Antibody Fv designs against a DUF4178 domain-containing protein

The target is a DUF4178 domain-containing protein from Alteromonadales.

Target sequence (residues written without a prefix): MEELEINGVVPELSGRELKQLIVQEFWYEGVCEEEANVVYLNVGNTWYRLYFDCGIVFWRHDITDFENEHIIKFDETSYKFRDLGNELNIAGSQIISCETEAIENGSKVTFSLNGRSGIVFKCIGDDTSWET

Starting Fv (heavy chain H:, light chain L:, each numbered sequentially): VH: QVQLQQSDAELVKPGASVKISCKASGYKFKKNEMHWVKQKPEQGLEWIGYIDLVLGFTKYNEKFKGKATLTADKSSSTAYMQLNSLTSEDSAVYFCKMFILNYWGQGTTLTVSS VL: DIVMTQSQKFMSTSLGNRVSVTCKASQNIGNQLAWFQQKPGQSPKTLIYSAKYRQSGVPDRFTGSGSGTDFTLTINNVQSEDLAEYFCQQTYNYPFTFGGGTKLEIK

A model of the two together, with the target as the first chain:
Amino acid sequence: MEELEINGVVPELSGRELKQLIVQEFWYEGVCEEEANVVYLNVGNTWYRLYFDCGIVFWRHDITDFENEHIIKFDETSYKFRDLGNELNIAGSQIISCETEAIENGSKVTFSLNGRSGIVFKCIGDDTSWET
Amino acid sequence: QVQLQQSDAELVKPGASVKISCKASGYKFKKNEMHWVKQKPEQGLEWIGYIDLVLGFTKYNEKFKGKATLTADKSSSTAYMQLNSLTSEDSAVYFCKMFILNYWGQGTTLTVSS
Amino acid sequence: DIVMTQSQKFMSTSLGNRVSVTCKASQNIGNQLAWFQQKPGQSPKTLIYSAKYRQSGVPDRFTGSGSGTDFTLTINNVQSEDLAEYFCQQTYNYPFTFGGGTKLEIK
């Protein structure tokens, strides 16, 4: 079993409302290379960043304002933001648990939601994705 | 291989402002934070803050709020730190670093002298 | 702020010996601690992350241990190139504070 590595203060989310869930996709040369490059979640009027890098799961609390999604384009890359909370009809759901686990060649973060399908964010190698 | 190249040493007068740059080259940045660190010979290392290179979210050490302003230019993979209202206490070597990839810039020496 | 204390400001040792540099956090930080080496005139270099993992390219004579509040960097078989200052940094919560440093001299 691979060891789980976390950086930052893991927020206590159980029992709280998931108000918004937004993912940042990373696109390179017209191809989506990371479906869950960064995950942004609003819980109790507080925004958190969740992302995977170099085998580490990062939690950050550094957002003061978060506006509507934008497509950000660079010469070699682009970023796309998706409101998954709205797309999957899970915004407003109560979080039962948020579990972080090591998996083969990566890690995953599982949100279990009251009365709804949960969502899993994972990183395998350098690839990030999500699934319900 | 990522390389962090900082702007040259600065000699400035009290009360002035300075803007130090840190250009990343090599592997393309996806989501990395650029951190800034101050080093004075007698006081060691102090964490100034970081900037998210994509959306520009910043986090500052409270000691440096109002003193330091972090910005980034995504198209050139360059981070900037502006230091305002300089005094002799701001004389130090300033480093940029990437948190995960263990890359440190070469340092920028700032000397504030009347 | 989380205070990181390196109680030994200076240490002196001989080639081939084992030396331990300690770092104490003012509160539980789990394993979210890094160790850096800074040789004279150079930028710092990360040796250890997450308390015990060596960064790529770091010799295996450097080992990190500890969790919670008490952390140790151990240098086995000390070499002349290990003449440096060693800093710890907690990466648990803002601001990400450093220890005061430990200067290692090789006699």

All structures and binding outcomes here are computed predictions, not measurements.

Design 1 applies H:p.Lys28Leu, H:p.Lys30Val, H:p.Lys31Ile and H:p.Val54Tyr to the starting Fv, the initial parent. H:Lys28 has no stable partner, H:Lys30 pairs with Glu33 and Glu34, H:Lys31 pairs with Glu34, and H:Val54 rests on Tyr79. The modelled interface deteriorates sharply. No reliable pose emerges, possibly because hydrophobic residues now face an acidic patch.

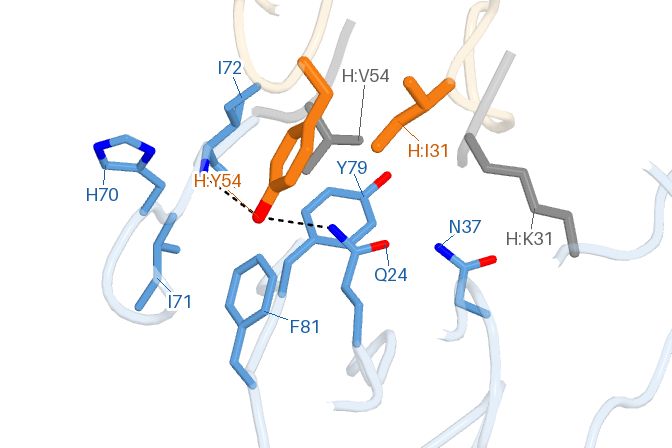
H:p.Val54Tyr and H:p.Lys31Ile near Asn37, Ile72 and Tyr79, with old side chains gray, new ones orange and target residues blue. Only one of the repeated predictions is pictured each time, with dashes for its possible hydrogen bonds; the description keeps to bonds found in a majority of the models.

Design 2 combines H:p.Lys31Asn and L:p.Gln32Thr. In the parent, H:Lys31 contacts Glu34, Phe52 and Asp53, while L:Gln32 touches Asn7 and hydrogen-bonds to the Gly8 backbone. The modelled interaction is about as strong as before, and the parent stays. H:Asn31 finds no lasting partner and L:Thr32 keeps only Asn7, but new hydrogen bonds elsewhere, to Arg49 and Asp62, may compensate.

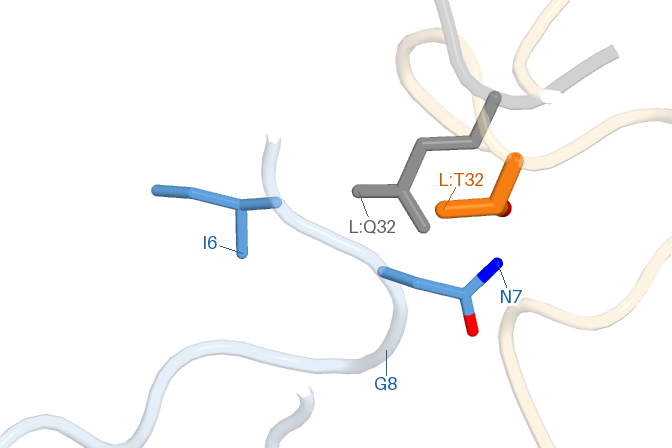
L:p.Gln32Thr beside Ile6, Asn7 and Gly8.

Design 3 carries H:p.Lys31Leu and H:p.Asn32His, replacing the same salt-bridging lysine and a neighbour without regular contacts. Predicted stability is essentially unchanged, and neither mutation is kept. H:Leu31 meets Tyr79 and H:His32 meets Tyr51, so packing against these rings may offset the lost charge pair.

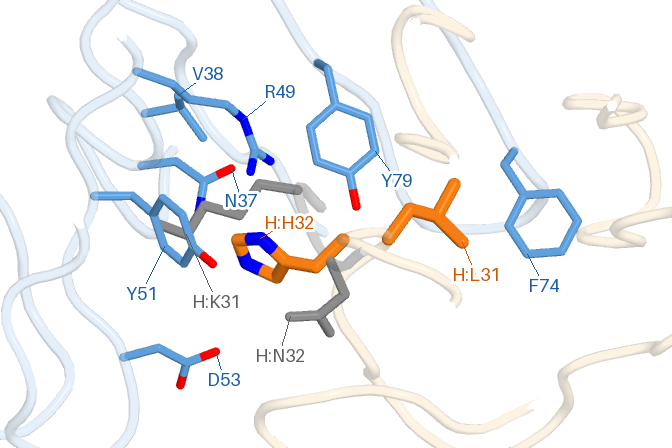
H:p.Lys31Leu and H:p.Asn32His near Tyr51 and Tyr79, with the parent overlaid on the new pose.

In design 4, H:p.Phe57Tyr alters a ring lying against Ile63 and Phe66, and L:p.Tyr92Asp replaces one against Val9. The pair is predicted to destabilize the complex greatly. There is no dependable pose to inspect, though a carboxylate is plausibly a poor partner for nonpolar Val9.

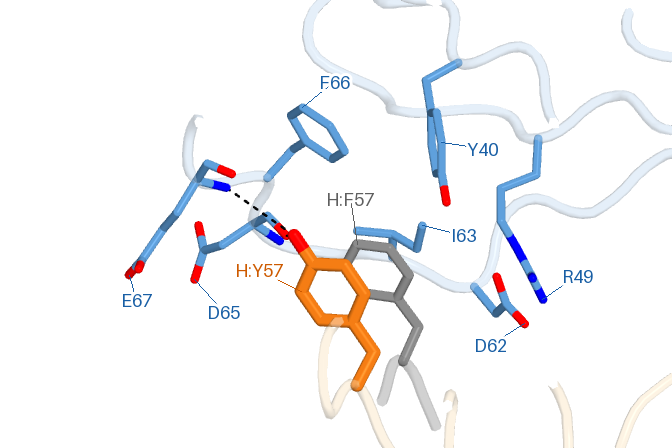
H:p.Phe57Tyr with Tyr40, Ile63 and Phe66.

Design 5 introduces H:p.Val54Asn, H:p.Leu55Ile, L:p.Gln32Glu and L:p.Asn93Lys. The old heavy-chain residues cover Tyr79, Tyr40 and Phe81, and the light-chain ones touch Asn7 through Val9. The modelled interaction gets weaker. In a shifted pose, H:Asn54 only grazes the target, H:Ile55 keeps Phe81, L:Glu32 reaches Gly8 and His61, and L:Lys93 is unengaged. A polar amide beside the aromatic patch may contribute to the loss.

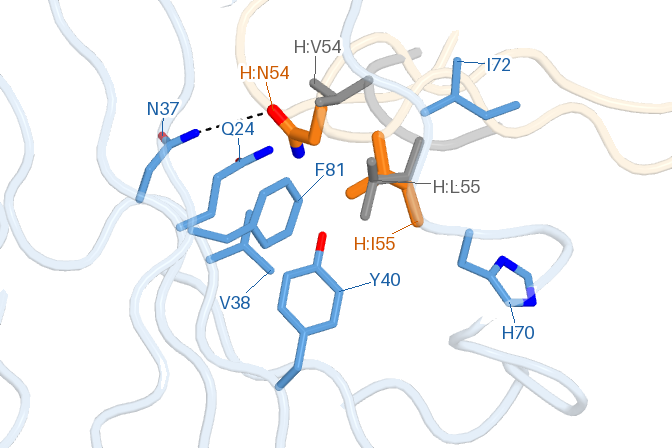
H:p.Leu55Ile and H:p.Val54Asn near Tyr40, Ile72 and Phe81.

Design 6 has H:p.Lys28Thr, H:p.Leu55Thr, H:p.Ile100Pro and L:p.Tyr53Lys. Beforehand, H:Lys28 is free, H:Leu55 touches Tyr40 and Phe81, H:Ile100 touches Phe58, and L:Tyr53 hydrogen-bonds to Glu3 and Glu5. The modelled interface holds roughly level, leaving the parent in place. H:Thr28 stays free, H:Thr55 retains Phe81, H:Pro100 spans Tyr51, Asp53 and Phe58, and L:Lys53 pairs with Glu5. Salt bridges lost at Arg49 and Arg60 may cancel the gains.

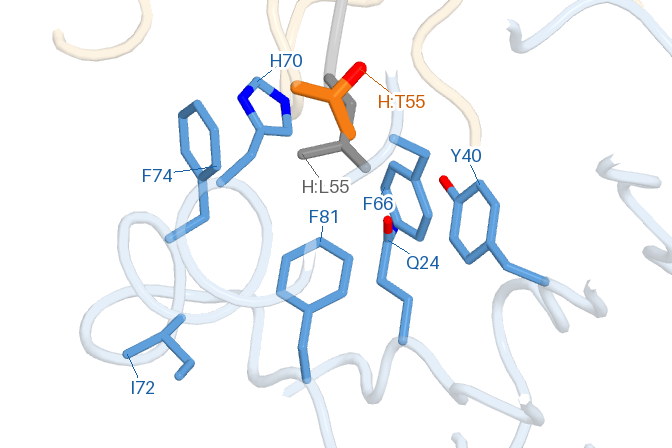
H:p.Leu55Thr among Tyr40, Phe66 and Phe81.

Design 7 brings together H:p.Phe29Tyr, H:p.Leu55Phe, L:p.Ser50Val and L:p.Tyr53Met. The H:Phe29 backbone bonds to Tyr79, H:Leu55 lies on Tyr40 and Phe81, L:Ser50 brushes Glu5, and L:Tyr53 bonds to Glu3 and Glu5. These mutations are predicted to destabilize the complex. H:Tyr29 disengages, H:Phe55 moves to Gln24 and Tyr79, and L:Val50 presses on Glu5, which L:Met53 scarcely reaches. Depriving the glutamates of a polar partner is one likely cost.

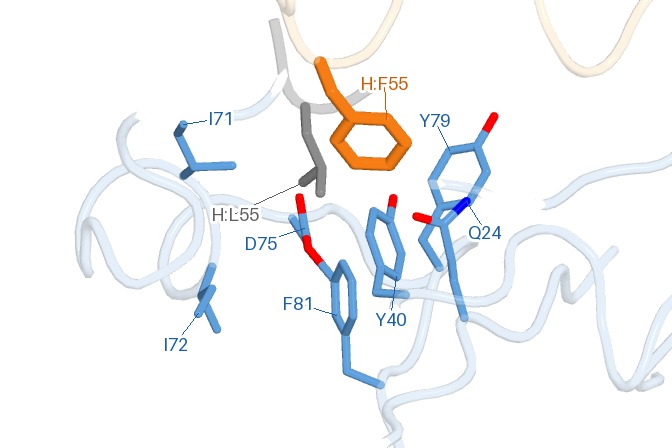
H:p.Leu55Phe with Gln24, Tyr40, Tyr79 and Phe81.

Design 8 makes H:p.Phe57Leu, H:p.Ile100Leu, L:p.Tyr92Glu and L:p.Phe96Lys. H:Phe57 sits against Ile63 and Phe66, H:Ile100 against Phe58 and L:Tyr92 against Val9, while L:Phe96 skims Arg60. The modelled interaction gets much weaker. The binder cannot be placed reliably, but an acid again facing Val9 and a positive charge near Arg60 are both suspects.

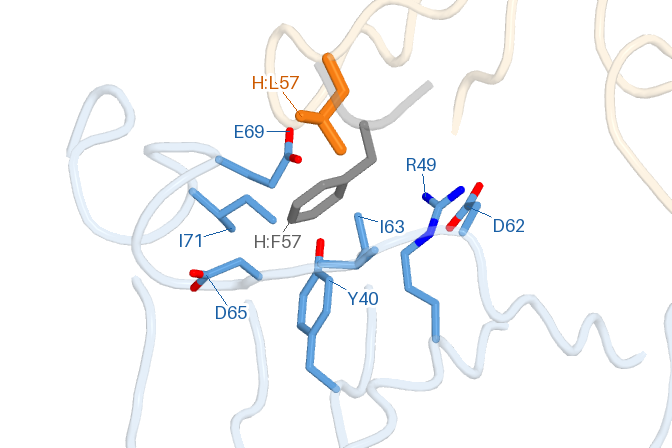
H:p.Phe57Leu near Tyr40, Arg49 and Ile63.

Design 9 comprises H:p.Lys30Asn, H:p.Tyr50Thr, H:p.Ile100Phe and L:p.Tyr94Asn. H:Lys30 bridges Glu33 and Glu34, H:Tyr50 engages Arg60 and Asp62, H:Ile100 meets Phe58, and L:Tyr94 lightly contacts Arg60 through Asp62. A large destabilization of the complex is predicted. With the pose uncertain, the cause is too, though losing the lysine's charge and the tyrosine rings could matter.

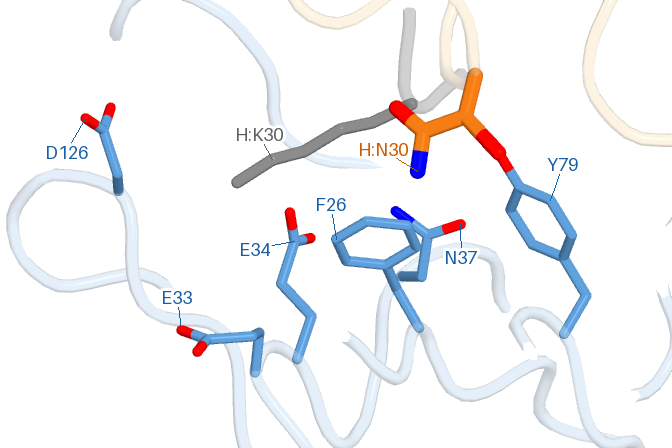
H:p.Lys30Asn beside Phe26, Glu33 and Glu34.

Design 10 pairs H:p.Asn32Gly, at a position lacking stable contacts, with L:p.Tyr53Arg, where tyrosine hydrogen-bonds to Glu3 and Glu5. The modelled interface improves, and this design becomes the parent. L:Arg53 forms salt bridges with both glutamates, H:Gly32 just brushes Tyr51, and H:Phe57 gains Arg49. The broad, charged guanidinium group probably suits the acidic pair, although the glycine may share the credit.

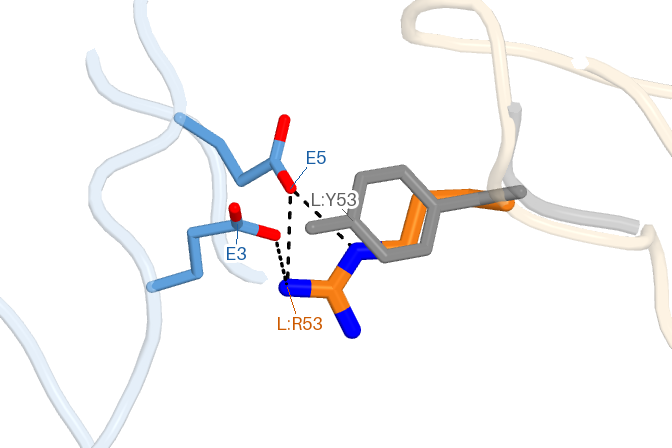
L:p.Tyr53Arg with Glu3 and Glu5.

Design 11 adds H:p.Lys28Glu and H:p.Ile100Glu. In this parent H:Lys28 is still free, and H:Ile100 lies against Asp53, Cys54 and Phe58. The modelled interaction becomes far weaker. H:Glu28 hardly reaches Phe26, and H:Glu100 retains only Phe58. Repulsion from Asp53 and the cost of burying a charge are plausible reasons.

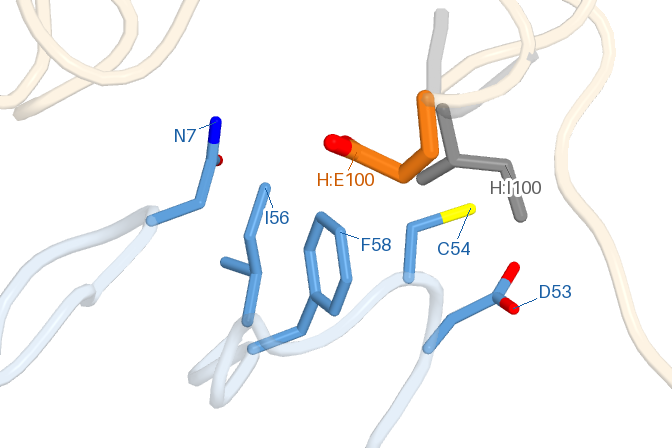
H:p.Ile100Glu near Asp53, Cys54 and Phe58.

Design 12 consists of H:p.Leu55Ile and L:p.Phe96Leu. H:Leu55 nestles among Tyr40, Phe66, Phe74 and Phe81, whereas L:Phe96 only skirts Arg60. The modelled interface deteriorates severely. H:Ile55 keeps Phe74 and Phe81, L:Leu96 has no lasting contact, and H:Phe57 leaves Tyr40 and Arg49. These changes do not readily explain so large a drop, since design 6 tolerates a smaller residue at H:55.

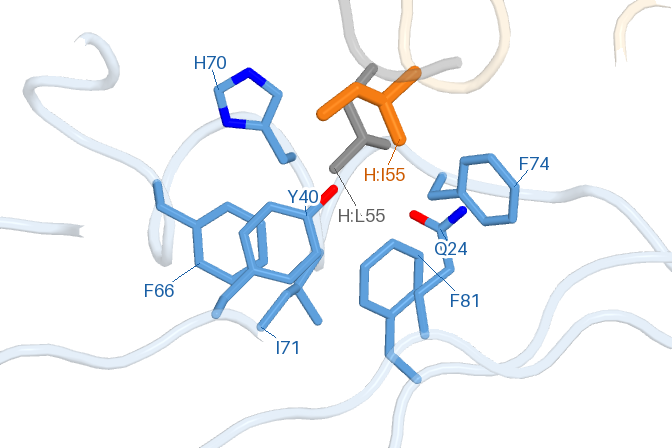
H:p.Leu55Ile among Tyr40, Phe66, Phe74 and Phe81.

In design 13, H:p.Tyr50Trp and L:p.Tyr94Gly replace tyrosines that both lean on Arg60, the latter also on His61. The complex is predicted to be less stable. H:Trp50 lies against Arg49 instead and L:Gly94 loses touch with the target, suggesting that the rings around Arg60 are useful.

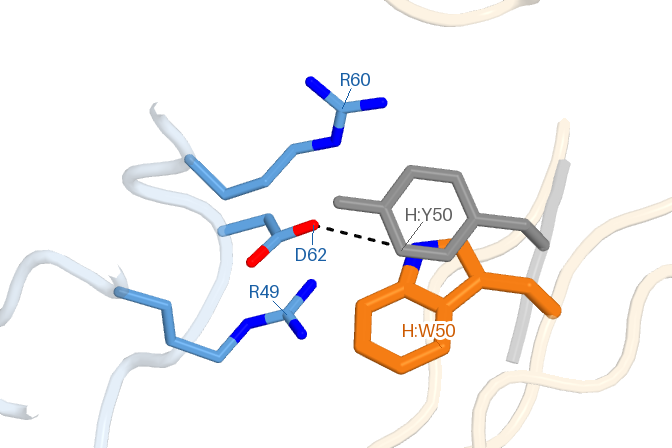
H:p.Tyr50Trp with Arg49, Arg60 and Asp62.

Design 14 combines H:p.Phe29Ile and L:p.Gln32Asn. H:Phe29 bonds to Tyr79 through its backbone, and L:Gln32 touches Asn7 while bonding to the backbone of Ile6 and Gly8. The modelled interaction gets stronger, so both mutations pass into the parent. Those contacts persist, L:Asn32 adds a hydrogen bond to Asn7, H:Lys28 pairs with Glu33, and H:Lys31 bonds to Asn37. The shorter amide may fit better, or the isoleucine may resettle its loop.

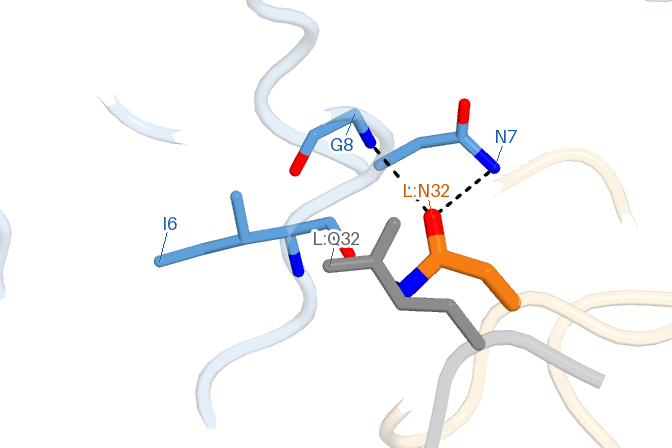
L:p.Gln32Asn beside Ile6, Asn7 and Gly8.

Design 15 carries H:p.Phe57Tyr and L:p.Tyr92His. H:Phe57 now contacts Tyr40, Arg49, Asp62 and Ile63, and L:Tyr92 covers Gly8 and Val9. Predicted stability hardly moves, and the parent is retained. H:Tyr57 touches Ile63 and Phe66 and bonds to the backbone of Asp65 and Glu67, while L:His92 keeps Val9. This tolerance points to L:Asp92 as the likelier problem in design 4, though the parents differ.

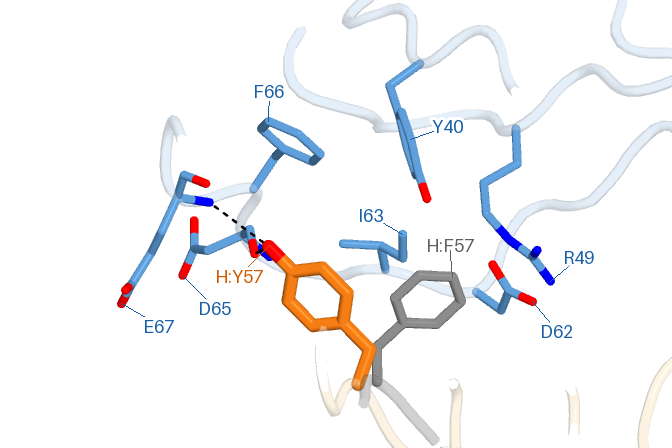
H:p.Phe57Tyr near Ile63, Asp65, Phe66 and Glu67.

Design 16 introduces H:p.Gly32Leu, H:p.Leu55Thr, H:p.Ile100Pro and L:p.Leu33Val. H:Gly32 and L:Leu33 lack regular partners, H:Leu55 touches Tyr40, Phe66 and Phe81, and H:Ile100 touches Asp53, Cys54 and Phe58. The set is predicted to stabilize the complex and is carried forward. H:Leu32 reaches Phe74 and Tyr79, H:Thr55 keeps Phe81, H:Pro100 spans Tyr51, Asp53 and Phe58, and L:Val33 stays unengaged. Because the threonine and proline also appear in the neutral design 6, the leucine's hydrophobic packing is an attractive explanation, but no design isolates it.

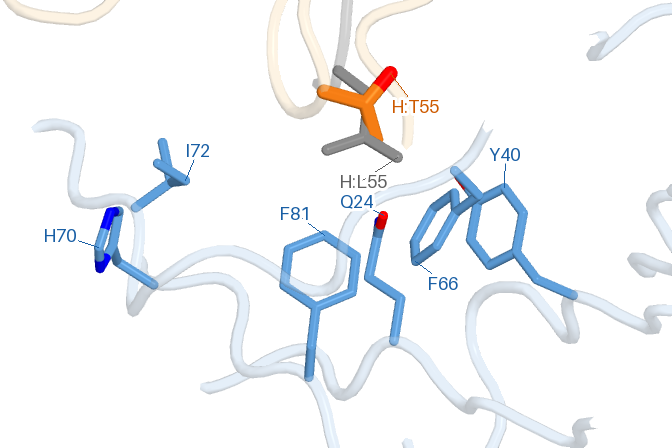
H:p.Leu55Thr with Tyr40, Ile72 and Phe81.

Design 16 is the best overall, with a confidently modelled interface that is greatly improved over the start. Relative to the starting Fv, it carries H:p.Phe29Ile, H:p.Asn32Leu, H:p.Leu55Thr, H:p.Ile100Pro, L:p.Gln32Asn, L:p.Leu33Val and L:p.Tyr53Arg.

Final sequence: VH: QVQLQQSDAELVKPGASVKISCKASGYKIKKLEMHWVKQKPEQGLEWIGYIDLVTGFTKYNEKFKGKATLTADKSSSTAYMQLNSLTSEDSAVYFCKMFPLNYWGQGTTLTVSS VL: DIVMTQSQKFMSTSLGNRVSVTCKASQNIGNNVAWFQQKPGQSPKTLIYSAKRRQSGVPDRFTGSGSGTDFTLTINNVQSEDLAEYFCQQTYNYPFTFGGGTKLEIK

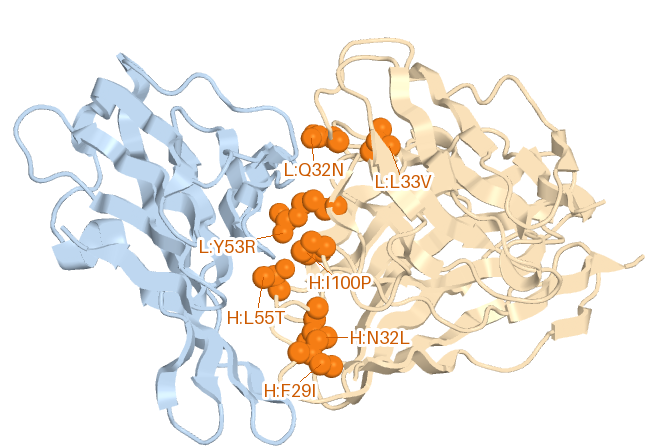
The final complex, with the target pale blue, the binder pale orange and side chains that differ from the start as orange spheres.

The predictions favor positive charge opposite the target's glutamates: arginine at L:53 and lysine at L:52 for Glu5 and Glu3, and lysines at H:28 and H:30 for Glu33 and Glu34. They favor aliphatic side chains on its aromatic surfaces, with H:Leu32 and H:Val54 around Phe74, Tyr79 and Phe81, and H:Pro100 on Tyr51 and Phe58. A short amide at L:32 suits Ile6 through Gly8. Rings are preferred at H:50, H:99, L:94 and L:96 around Arg60, at H:57 on Ile63, and at L:92 on Val9. H:31 is permissive, and H:55 accepts leucine or threonine.

The predictions disfavor acids at L:92 or H:100, stripping the lysines from H:28, H:30 and H:31 together, removing the rings near Arg60, and isoleucine or phenylalanine at H:55. Every design changes more than one residue, so each of these preferences is an inference from combinations.